# Tuning a nanobody against a Streptomyces ricin B lectin domain

How does a nanobody grip a surface that mixes exposed aromatic rings, charged side chains and a glycine-containing loop offering little but backbone? Rings generally need covering, while buried polar groups need partners to replace their water. That was the problem posed by this site on a ricin B lectin domain-containing protein from Streptomyces.

Target sequence: MKSTKNMKRLGLSAGALALGFSALVPTSPAQAAAGGTTFHLVNQATGKCLQMDWEGEKITQAKCKNTKKQWWGNWGGKLYSEYNRASWCMAHSGKEKALYARNCSDSQVWGWTSLKPNAKTSIASAKCGYLKVVDGKVKCGKRTGIGSEPGRKKMTWIIKY

Starting nanobody: QVQLVESGGGLVQTGDSLRLSCAASGRTFSIYVMGWFRQAPGKERELVAAINPDGSLTYYADFAKGRFTISRDNAKNMLYLRMSSLKPEDTAVYYCAAIEGPRGYKTASAYDYWGQGTQVTVSS

Co-folded model of the target and the binder:
């Protein structure tokens, strides 16, 4: 039953964020998968790895390599990098905006569809939406490519331990 | 290297509170992820809680959530575990431990430095 009124009233951003976050949280056993291990997050569309440089700088992507900047971990739902001994966490600055390295007390919890090795996963935060790469830039926000595989790859991350 | 010495263990009754301390010396305390582990007779050493170098991230095992609080004071080179609502099941030797870097912080085998342990006994 698809009513134009119901589709408009549900609002994609509010409803999608709540449903997406809720759906990701129940399927994300962060404590079990972490074990304190770290991993690369490879964007399926670009083949590049999520990277944290230093406090206050944007979260980026770069050619995958064995650098502390690209080894990520999940600590209580917060995403840290090994670069500064887990003192900085990925924090969003709003929908469709860049993410930054911030003190972990100022960062947000991220939900996952899977934490299994080599899994294709979506990663999201309630107030921002899905972690994605658009035009080479890392951001969070609306789902990409609804009904399109190339668009879905922009917000799909492969977990490499 | 860092040397770790626990204190504050003892015999207490069910429902009591107890604070364990871990004094660190040697290399700079503030670079380490710190953990509290416990080992009951006949059981493997298990994580109780962990804390990142600046104290902004904490982790608790399920049995510790809501009852135990890990904290650190980098100026004094001290790690703490405040335990409340103690139960007989909490009876164990408690160890503090340190690793440089966050990889493996939930797993005892990843920790490079260990204290000698302090006994906590909770009677009925």
């Amino acid at each position: 039953m698809k009513s134009t009124k119901n589709m408009k009233r549900l609002g994609l951003s509010a409803g999608a964020l709540a449903l997406g976050f809720s759906a990701l949280v129940p399927t994300s056993p962060a404590q079990a998968a972490a074990g304190g291990t770290t991993f690369h997050l490879v964007n399926q569309a670009t083949g590049k790895c999520l990277q944290m440089d230093w406090e206050g700088e944007k979260i980026t992507q770069a050619k995958c390599k064995n650098t502390k900047k690209q080894w990520w971990g999940n600590w209580g739902g917060k995403l840290y990098s090994e670069y500064n001994r887990a003192s900085w966490c990925m924090a969003h600055s709003g929908k469709e905006k860049a993410l930054y390295a911030r003190n972990c007390s100022d960062s947000q919890v991220w939900g996952w569809t899977s934490l299994k090795p080599n899994a294709k996963t979506s990663i999201a935060s309630a107030k921002c939406g899905y972690l994605k790469v658009v035009d080479g830039k890392v951001k969070c926000g609306k789902r990409t490519g609804i009904g399109s595989e190339p668009g879905r790859k922009k917000m799909t991350w492969i977990i490499k331990y | 290297q860092v040397q770790l010495v626990e204190s504050g263990g003892g015999l207490v009754q069910t429902g009591d509170s107890l604070r364990l301390s871990c004094a660190a010396s040697g290399r700079t305390f503030s670079i380490y992820v710190m953990g509290w582990f416990r080992q009951a007779p006949g059981k493997e050493r298990e994580l109780v809680a962990a804390i990142n170098p600046d104290g902004s991230l904490t982790y608790y095992a399920d049995f510790a959530k809501g009852r135990f609080t890990i904290s650190r004071d980098n100026a004094k080179n001290m790690l703490y575990l405040r335990m409340s609502s103690l139960k007989p099941e909490d009876t164990a030797v408690y160890y503090c431990a340190a690793i440089e870097g966050p990889r493996g912080y939930k797993t005892a085998s990843a920790y490079d430095y260990w204290g000698q342990g302090t006994q906590v006994t909770v009677s009925s």

All structures and binding outcomes here came from computation, not from experiment. Numbering runs sequentially along each chain, without an antibody scheme.

At the start, the binder's CDR2 lay against target W75, CDR1 touched target R85, and CDR3 stretched from R85 and E82 to the target's G35–T38 loop. Each step made swaps in the nanobody and was compared with the parent sequence, meaning the best design up to that point.

## Step 1: Y59Q+Y105M

Y59Q+Y105M was predicted to weaken binding. Both tyrosines, in CDR2 and CDR3 respectively, had rested against target W75, and Y105 also met target G36. The variant could not be placed reliably. Flexible chains may cover a tryptophan less well than rings do, but neither swap could be blamed individually.

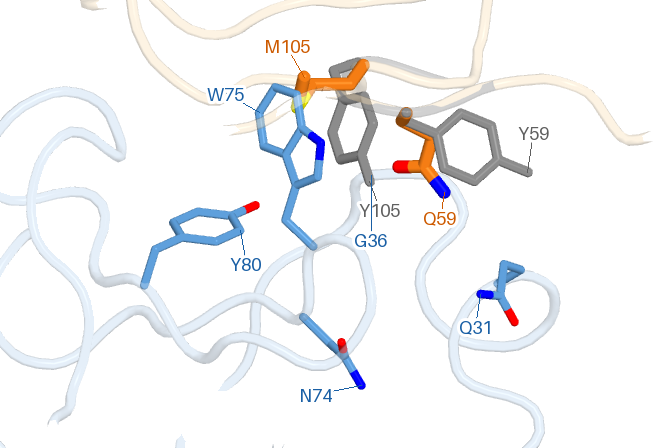
Y59Q+Y105M overlaid on the parent pose near target G36 and W75, with old side chains gray, new ones orange and target residues blue. Dashes in these pictures mark polar contacts in a single prediction; the text follows the consensus of the predictions, so the two can differ.

## Step 2: R103K+Y105R

Predicted affinity fell with R103K+Y105R. In CDR3, R103 had hydrogen-bonded to target T38 and formed a salt bridge with target E82. Lysine kept the charge with fewer hydrogen-bond donors, while Y105R replaced the ring beside target W75 with a charged chain. No dependable pose showed which mattered.

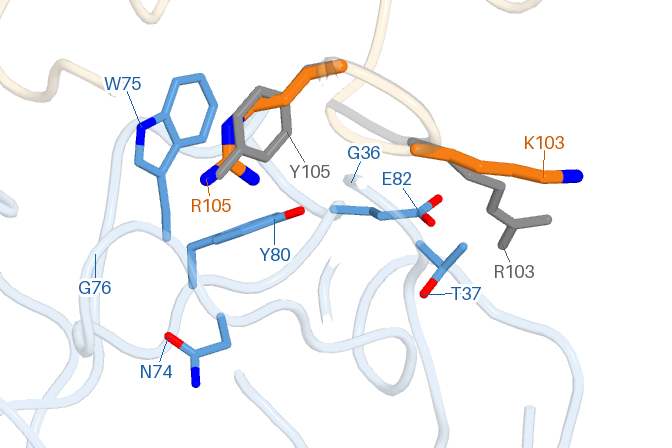
R103K+Y105R superimposed on the parent pose near target G36, W75 and E82.

## Step 3: L57M+P102A

L57M+P102A was predicted to be helpful. In CDR2, L57 had contacted target W75, K78 and C104; methionine kept those and also reached Y80, A86 and C89, plausibly because its unbranched chain fitted further in. In CDR3, A102 gave up proline's packing against target E82, R85 and A86, stayed against Y80 and made a backbone hydrogen bond to E82.

Binder R103 traded its E82 salt bridge for a backbone hydrogen bond, and binder D54 lost its bond to target N103. Both swaps entered the parent sequence, with the credit undivided.

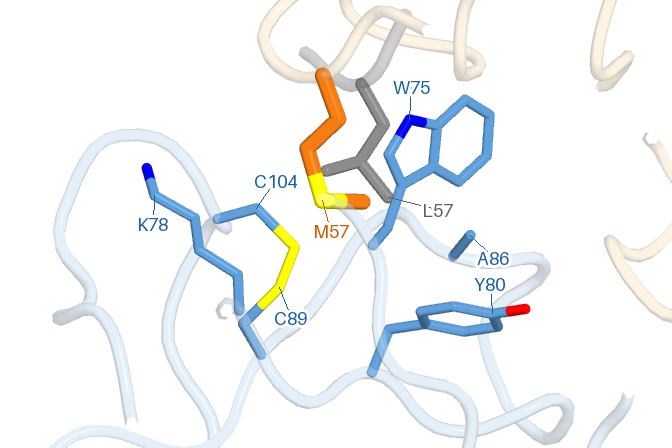
L57M among target W75, K78, Y80, A86, C89 and C104.

## Step 4: P53R

P53R was predicted to be very harmful. This CDR2 proline had only grazed target R85, A86 and S87, so its direct contacts explained little, and the variant had no trustworthy pose. Arginine may have been repelled by R85, or the loop may have needed proline's rigidity.

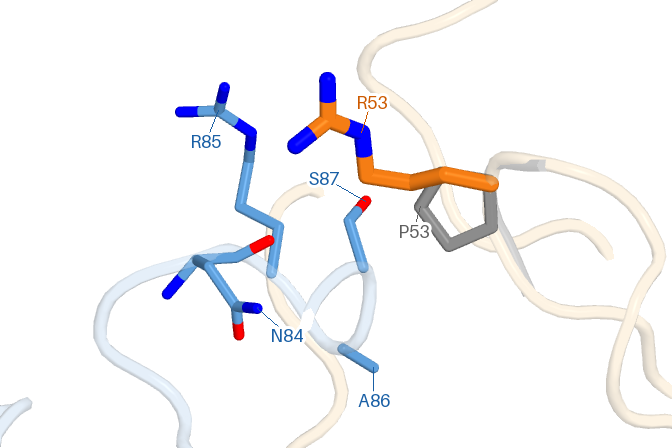
P53R placed on the parent pose beside target R85, A86 and S87.

## Step 5: M57Y+A102R

With M57Y+A102R, predicted affinity fell sharply. M57 had nestled among target W75, K78, Y80 and their neighbours, while A102 sat against Y80. The binding mode became uncertain. Both replacements were bulkier and one brought positive charge near target R85, so crowding or repulsion was plausible.

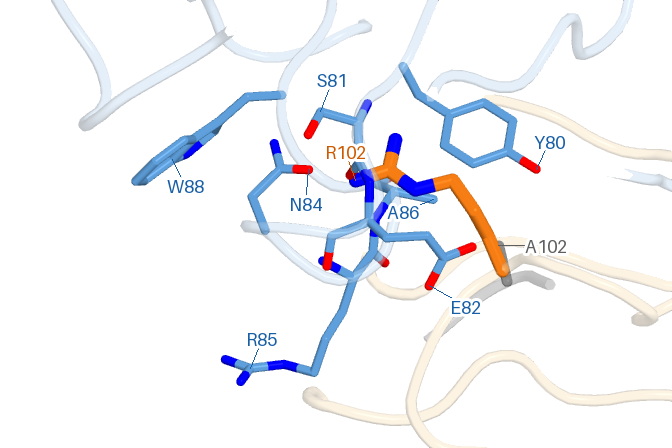
A102R modelled onto the parent pose near target Y80, E82 and R85.

## Step 6: R103N

R103N was predicted to strengthen binding. Arginine had touched target T38 and W71 and hydrogen-bonded to T38. Asparagine let go of W71 but bonded to the T38 backbone, retaining its own backbone bond to target E82. Binder A50 also came against target W75. With the salt bridge already gone, a short amide apparently suited this spot better than a long cation. N103 was carried forward.

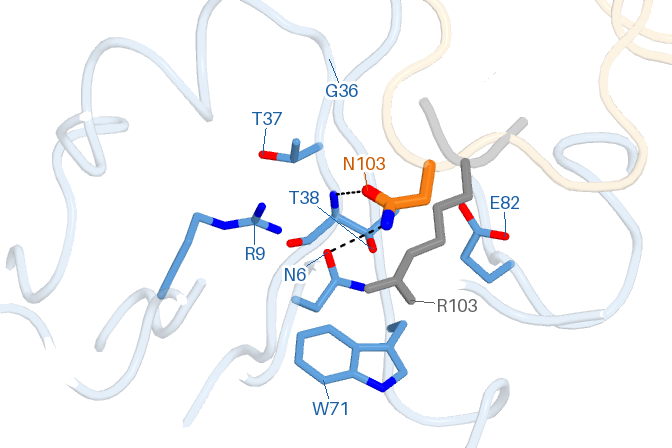
R103N with target T38, W71 and E82.

## Step 7: Y59R+E100L

Y59R+E100L was predicted to weaken binding greatly, and no reliable pose emerged. Y59 had covered part of target W75. E100 in CDR3 only brushed target R85 in this parent, though it had formed a salt bridge there at the start. Losing the ring, the complementary charge or both could have been responsible.

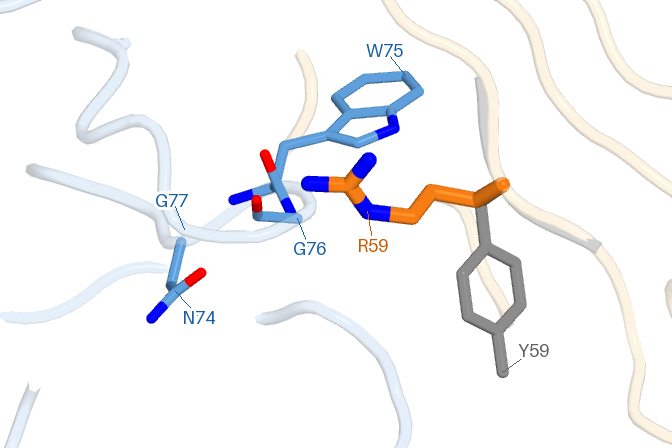
Y59R overlaid on the parent pose near target N74 and W75.

## Step 8: N103L+Y105F

Predicted affinity fell steeply for N103L+Y105F. Leucine could not reproduce the side-chain hydrogen bonding of binder N103 at target T38, and phenylalanine kept the ring that had met target G36 and W75 but lacked its hydroxyl. With the pose unresolved and the swaps paired, the hydroxyl's importance stayed unknown.

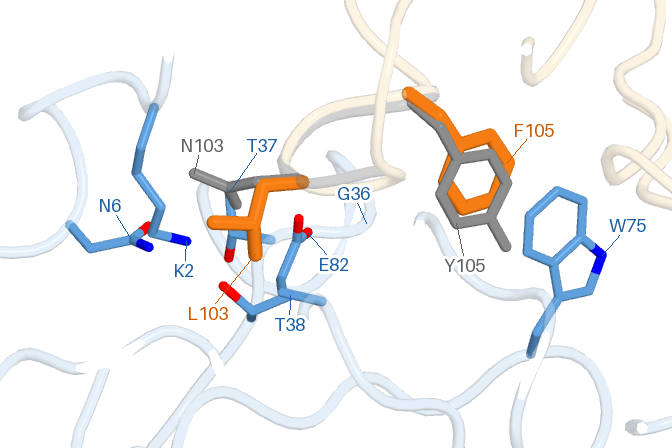
N103L+Y105F set on the parent pose near target G36, T38 and W75.

## Step 9: Y105G

Y105G was predicted to be strongly harmful, and the variant could not be positioned with confidence. Glycine removed the ring lying against target G36 and W75 and probably loosened CDR3. This lone swap showed that the predictions depended on Y105, consistent with the earlier pairs that replaced it.

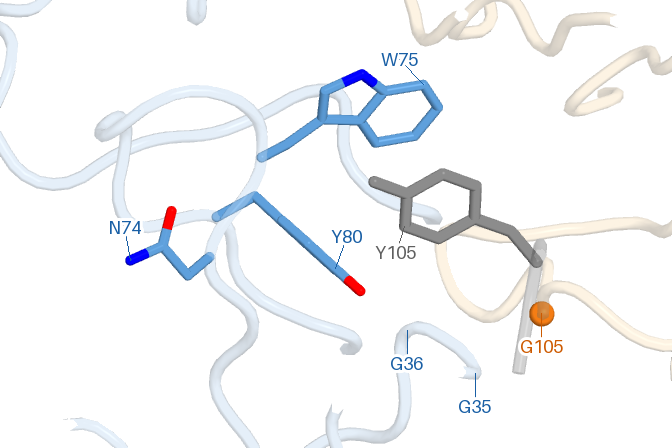
Y105G superimposed on the parent pose near target G36 and W75.

## Step 10: S109G+A110V

S109G+A110V was predicted to weaken binding. Neither CDR3 position had touched the target consistently; afterwards G109 still did not, and V110 only skimmed target K5 and M7. The contacts did not explain the loss, which may have reflected altered loop shape.

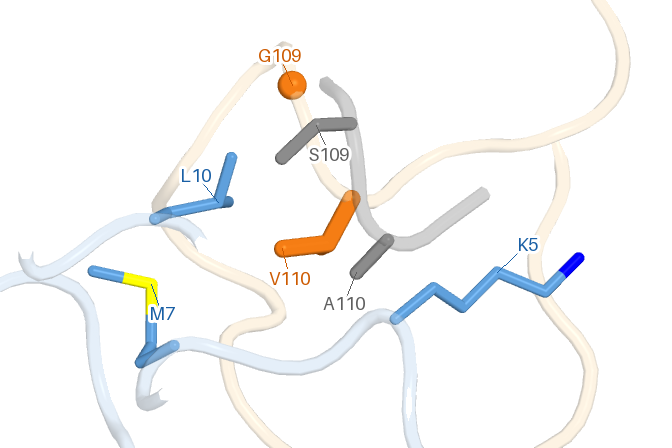
S109G+A110V with target K5, M7 and L10.

## Step 11: I51F+N52I

I51F+N52I brought a large fall in predicted affinity and left the pose undetermined. In CDR2, I51 had made only glancing contact with target W75, whereas N52 lay against it and hydrogen-bonded to the target A86 backbone. Isoleucine had no side-chain donor for such a bond, though the larger F51 might also have distorted CDR2.

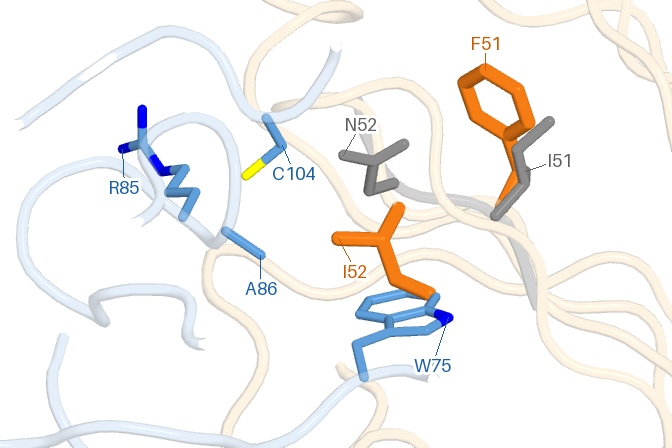
I51F+N52I placed on the parent pose near target W75 and A86.

## Step 12: N52Y+S109Y

N52Y+S109Y was predicted to be very harmful. Again the amide linking the binder to target A86 was replaced, this time by a large ring, while S109 had no lasting contact to lose. Position 52 was the likelier culprit, but the paired swaps and lack of a credible pose left that open.

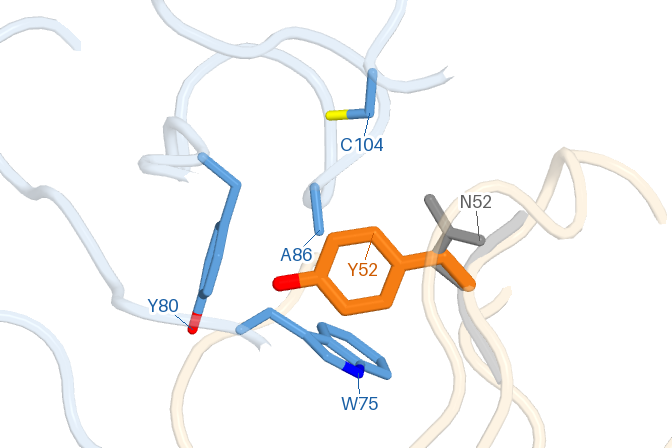
N52Y overlaid on the parent pose near target W75, Y80 and A86.

## Step 13: N103Y

N103Y was predicted to weaken binding severely, with no dependable placement on the target. Asparagine had fitted against target T38 and bonded to its backbone. Tyrosine can hydrogen-bond too, but its hydroxyl sits at the end of a rigid ring, suggesting that reach and shape mattered here.

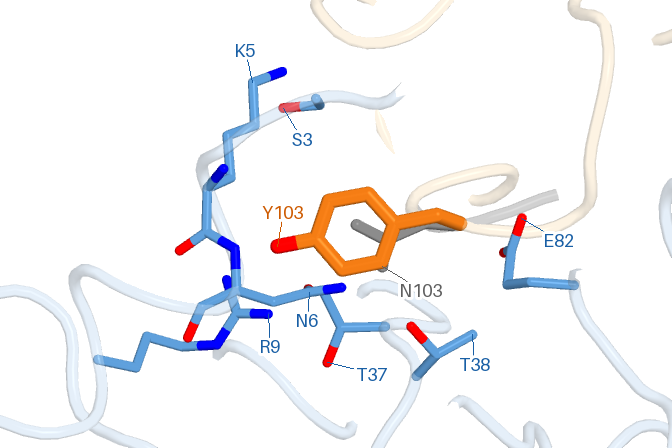
N103Y modelled onto the parent pose near target T37, T38 and E82.

## Step 14: K106Q+T107R

Predicted affinity rose with K106Q+T107R in CDR3. Q106 preserved lysine's backbone-to-backbone bond and packing with target G35, but no longer touched G36. T107 had scarcely reached G35, whereas R107 lay against it and hydrogen-bonded to target T37 and the A34 backbone. Binder D54 also regained its bond to target N103.

Arginine's reach and donors plausibly suited this exposed loop, although it was never tested alone. Both swaps joined the parent sequence.

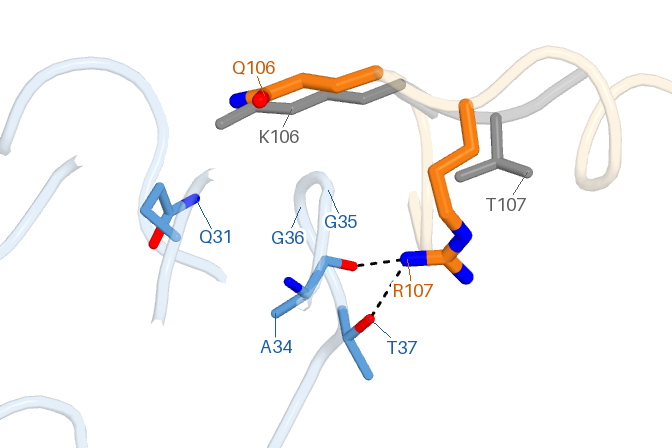
K106Q+T107R beside target A34, G35, G36 and T37.

## Step 15: I31D+N103R

I31D+N103R was predicted to be highly harmful. D31 in CDR1 stayed at the fringe of target R85, like isoleucine, and formed no salt bridge. R103 touched target T38 and E82 but lost asparagine's hydrogen bonds to T38. Binder A102 lost its backbone bond to target Y80, and binder Q106 its bond to target G35. This suggested a displaced CDR3 and agreed with step 6, though I31D may have contributed.

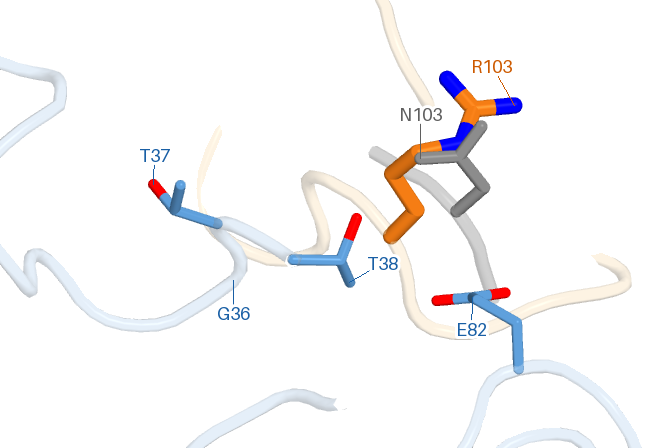
N103R with target G36, T37, T38 and E82.

## Step 16: V33I

V33I was predicted to be helpful. This CDR1 valine had touched only target W75; isoleucine also reached R85 and A86, so its extra carbon seemed to fill a gap. Binder I31 and P53 settled against R85, and E100 gained a backbone hydrogen bond to it, while A102 and N103 lost theirs to target E82. I33 was kept.

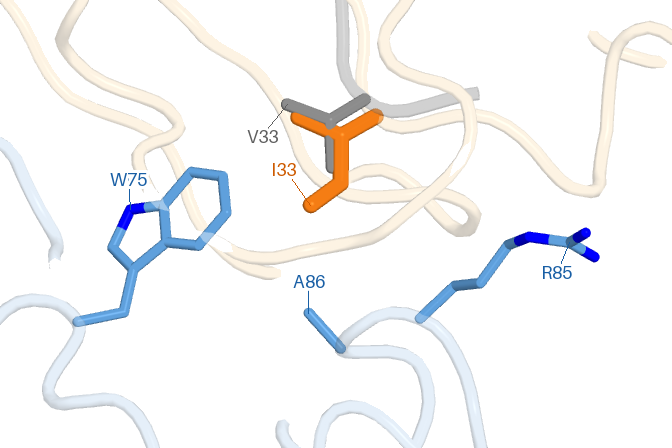
V33I beside target W75, R85 and A86.

## Step 17: I33V+N52L

For I33V+N52L, predicted affinity fell substantially. Valine again reached only target W75. L52 lay against target W75 and A86 but lacked asparagine's bond to the A86 backbone. Binder E100 lost its salt bridge and backbone bond to target R85, and the return of the backbone bonds to E82 did not compensate. Undoing step 16 probably explained part of the drop, with the missing amide a likely further cost.

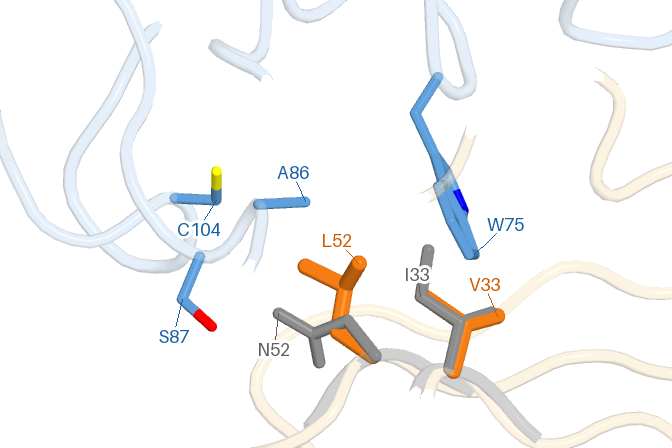
I33V+N52L near target W75 and A86, with the old binder laid onto the new pose.

## The resulting design and what the site favored

The best design came from step 16 and carried V33I+L57M+P102A+R103N+K106Q+T107R. Its interface was modelled with confidence, and its predicted affinity was far above that of the start.

Final nanobody: QVQLVESGGGLVQTGDSLRLSCAASGRTFSIYIMGWFRQAPGKERELVAAINPDGSMTYYADFAKGRFTISRDNAKNMLYLRMSSLKPEDTAVYYCAAIEGANGYQRASAYDYWGQGTQVTVSS

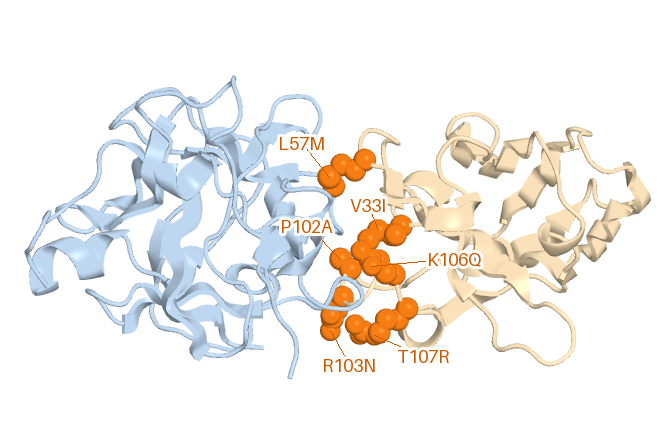
The whole final complex, with the target pale blue, the binder pale orange and side chains changed from the start as orange spheres.

The predictions favored surrounding target W75 with well-fitted side chains: binder I33, flexible M57, and the rings of Y59 and Y105, supported by a backbone bond from T58. Next to target R85 and A86, they favored the amide of binder N52, proline at 53, acidic E100 and a small residue at 102. Along the target's A34–T38 loop, they favored backbone pairing through binder positions 104–106, a short amide at 103 and a long hydrogen-bond donor at 107. Single swaps supported the choices at 33, 53, 103 and 105; the rest relied on contacts and paired swaps.

The predictions argued against removing the W75-facing tyrosines, exchanging the amides at binder 52 or 103 for hydrophobic or bulky residues, and putting arginine at 53 or 102 near target R85. Overall, they favored modest changes in reach that added packing or hydrogen bonds while preserving these anchors.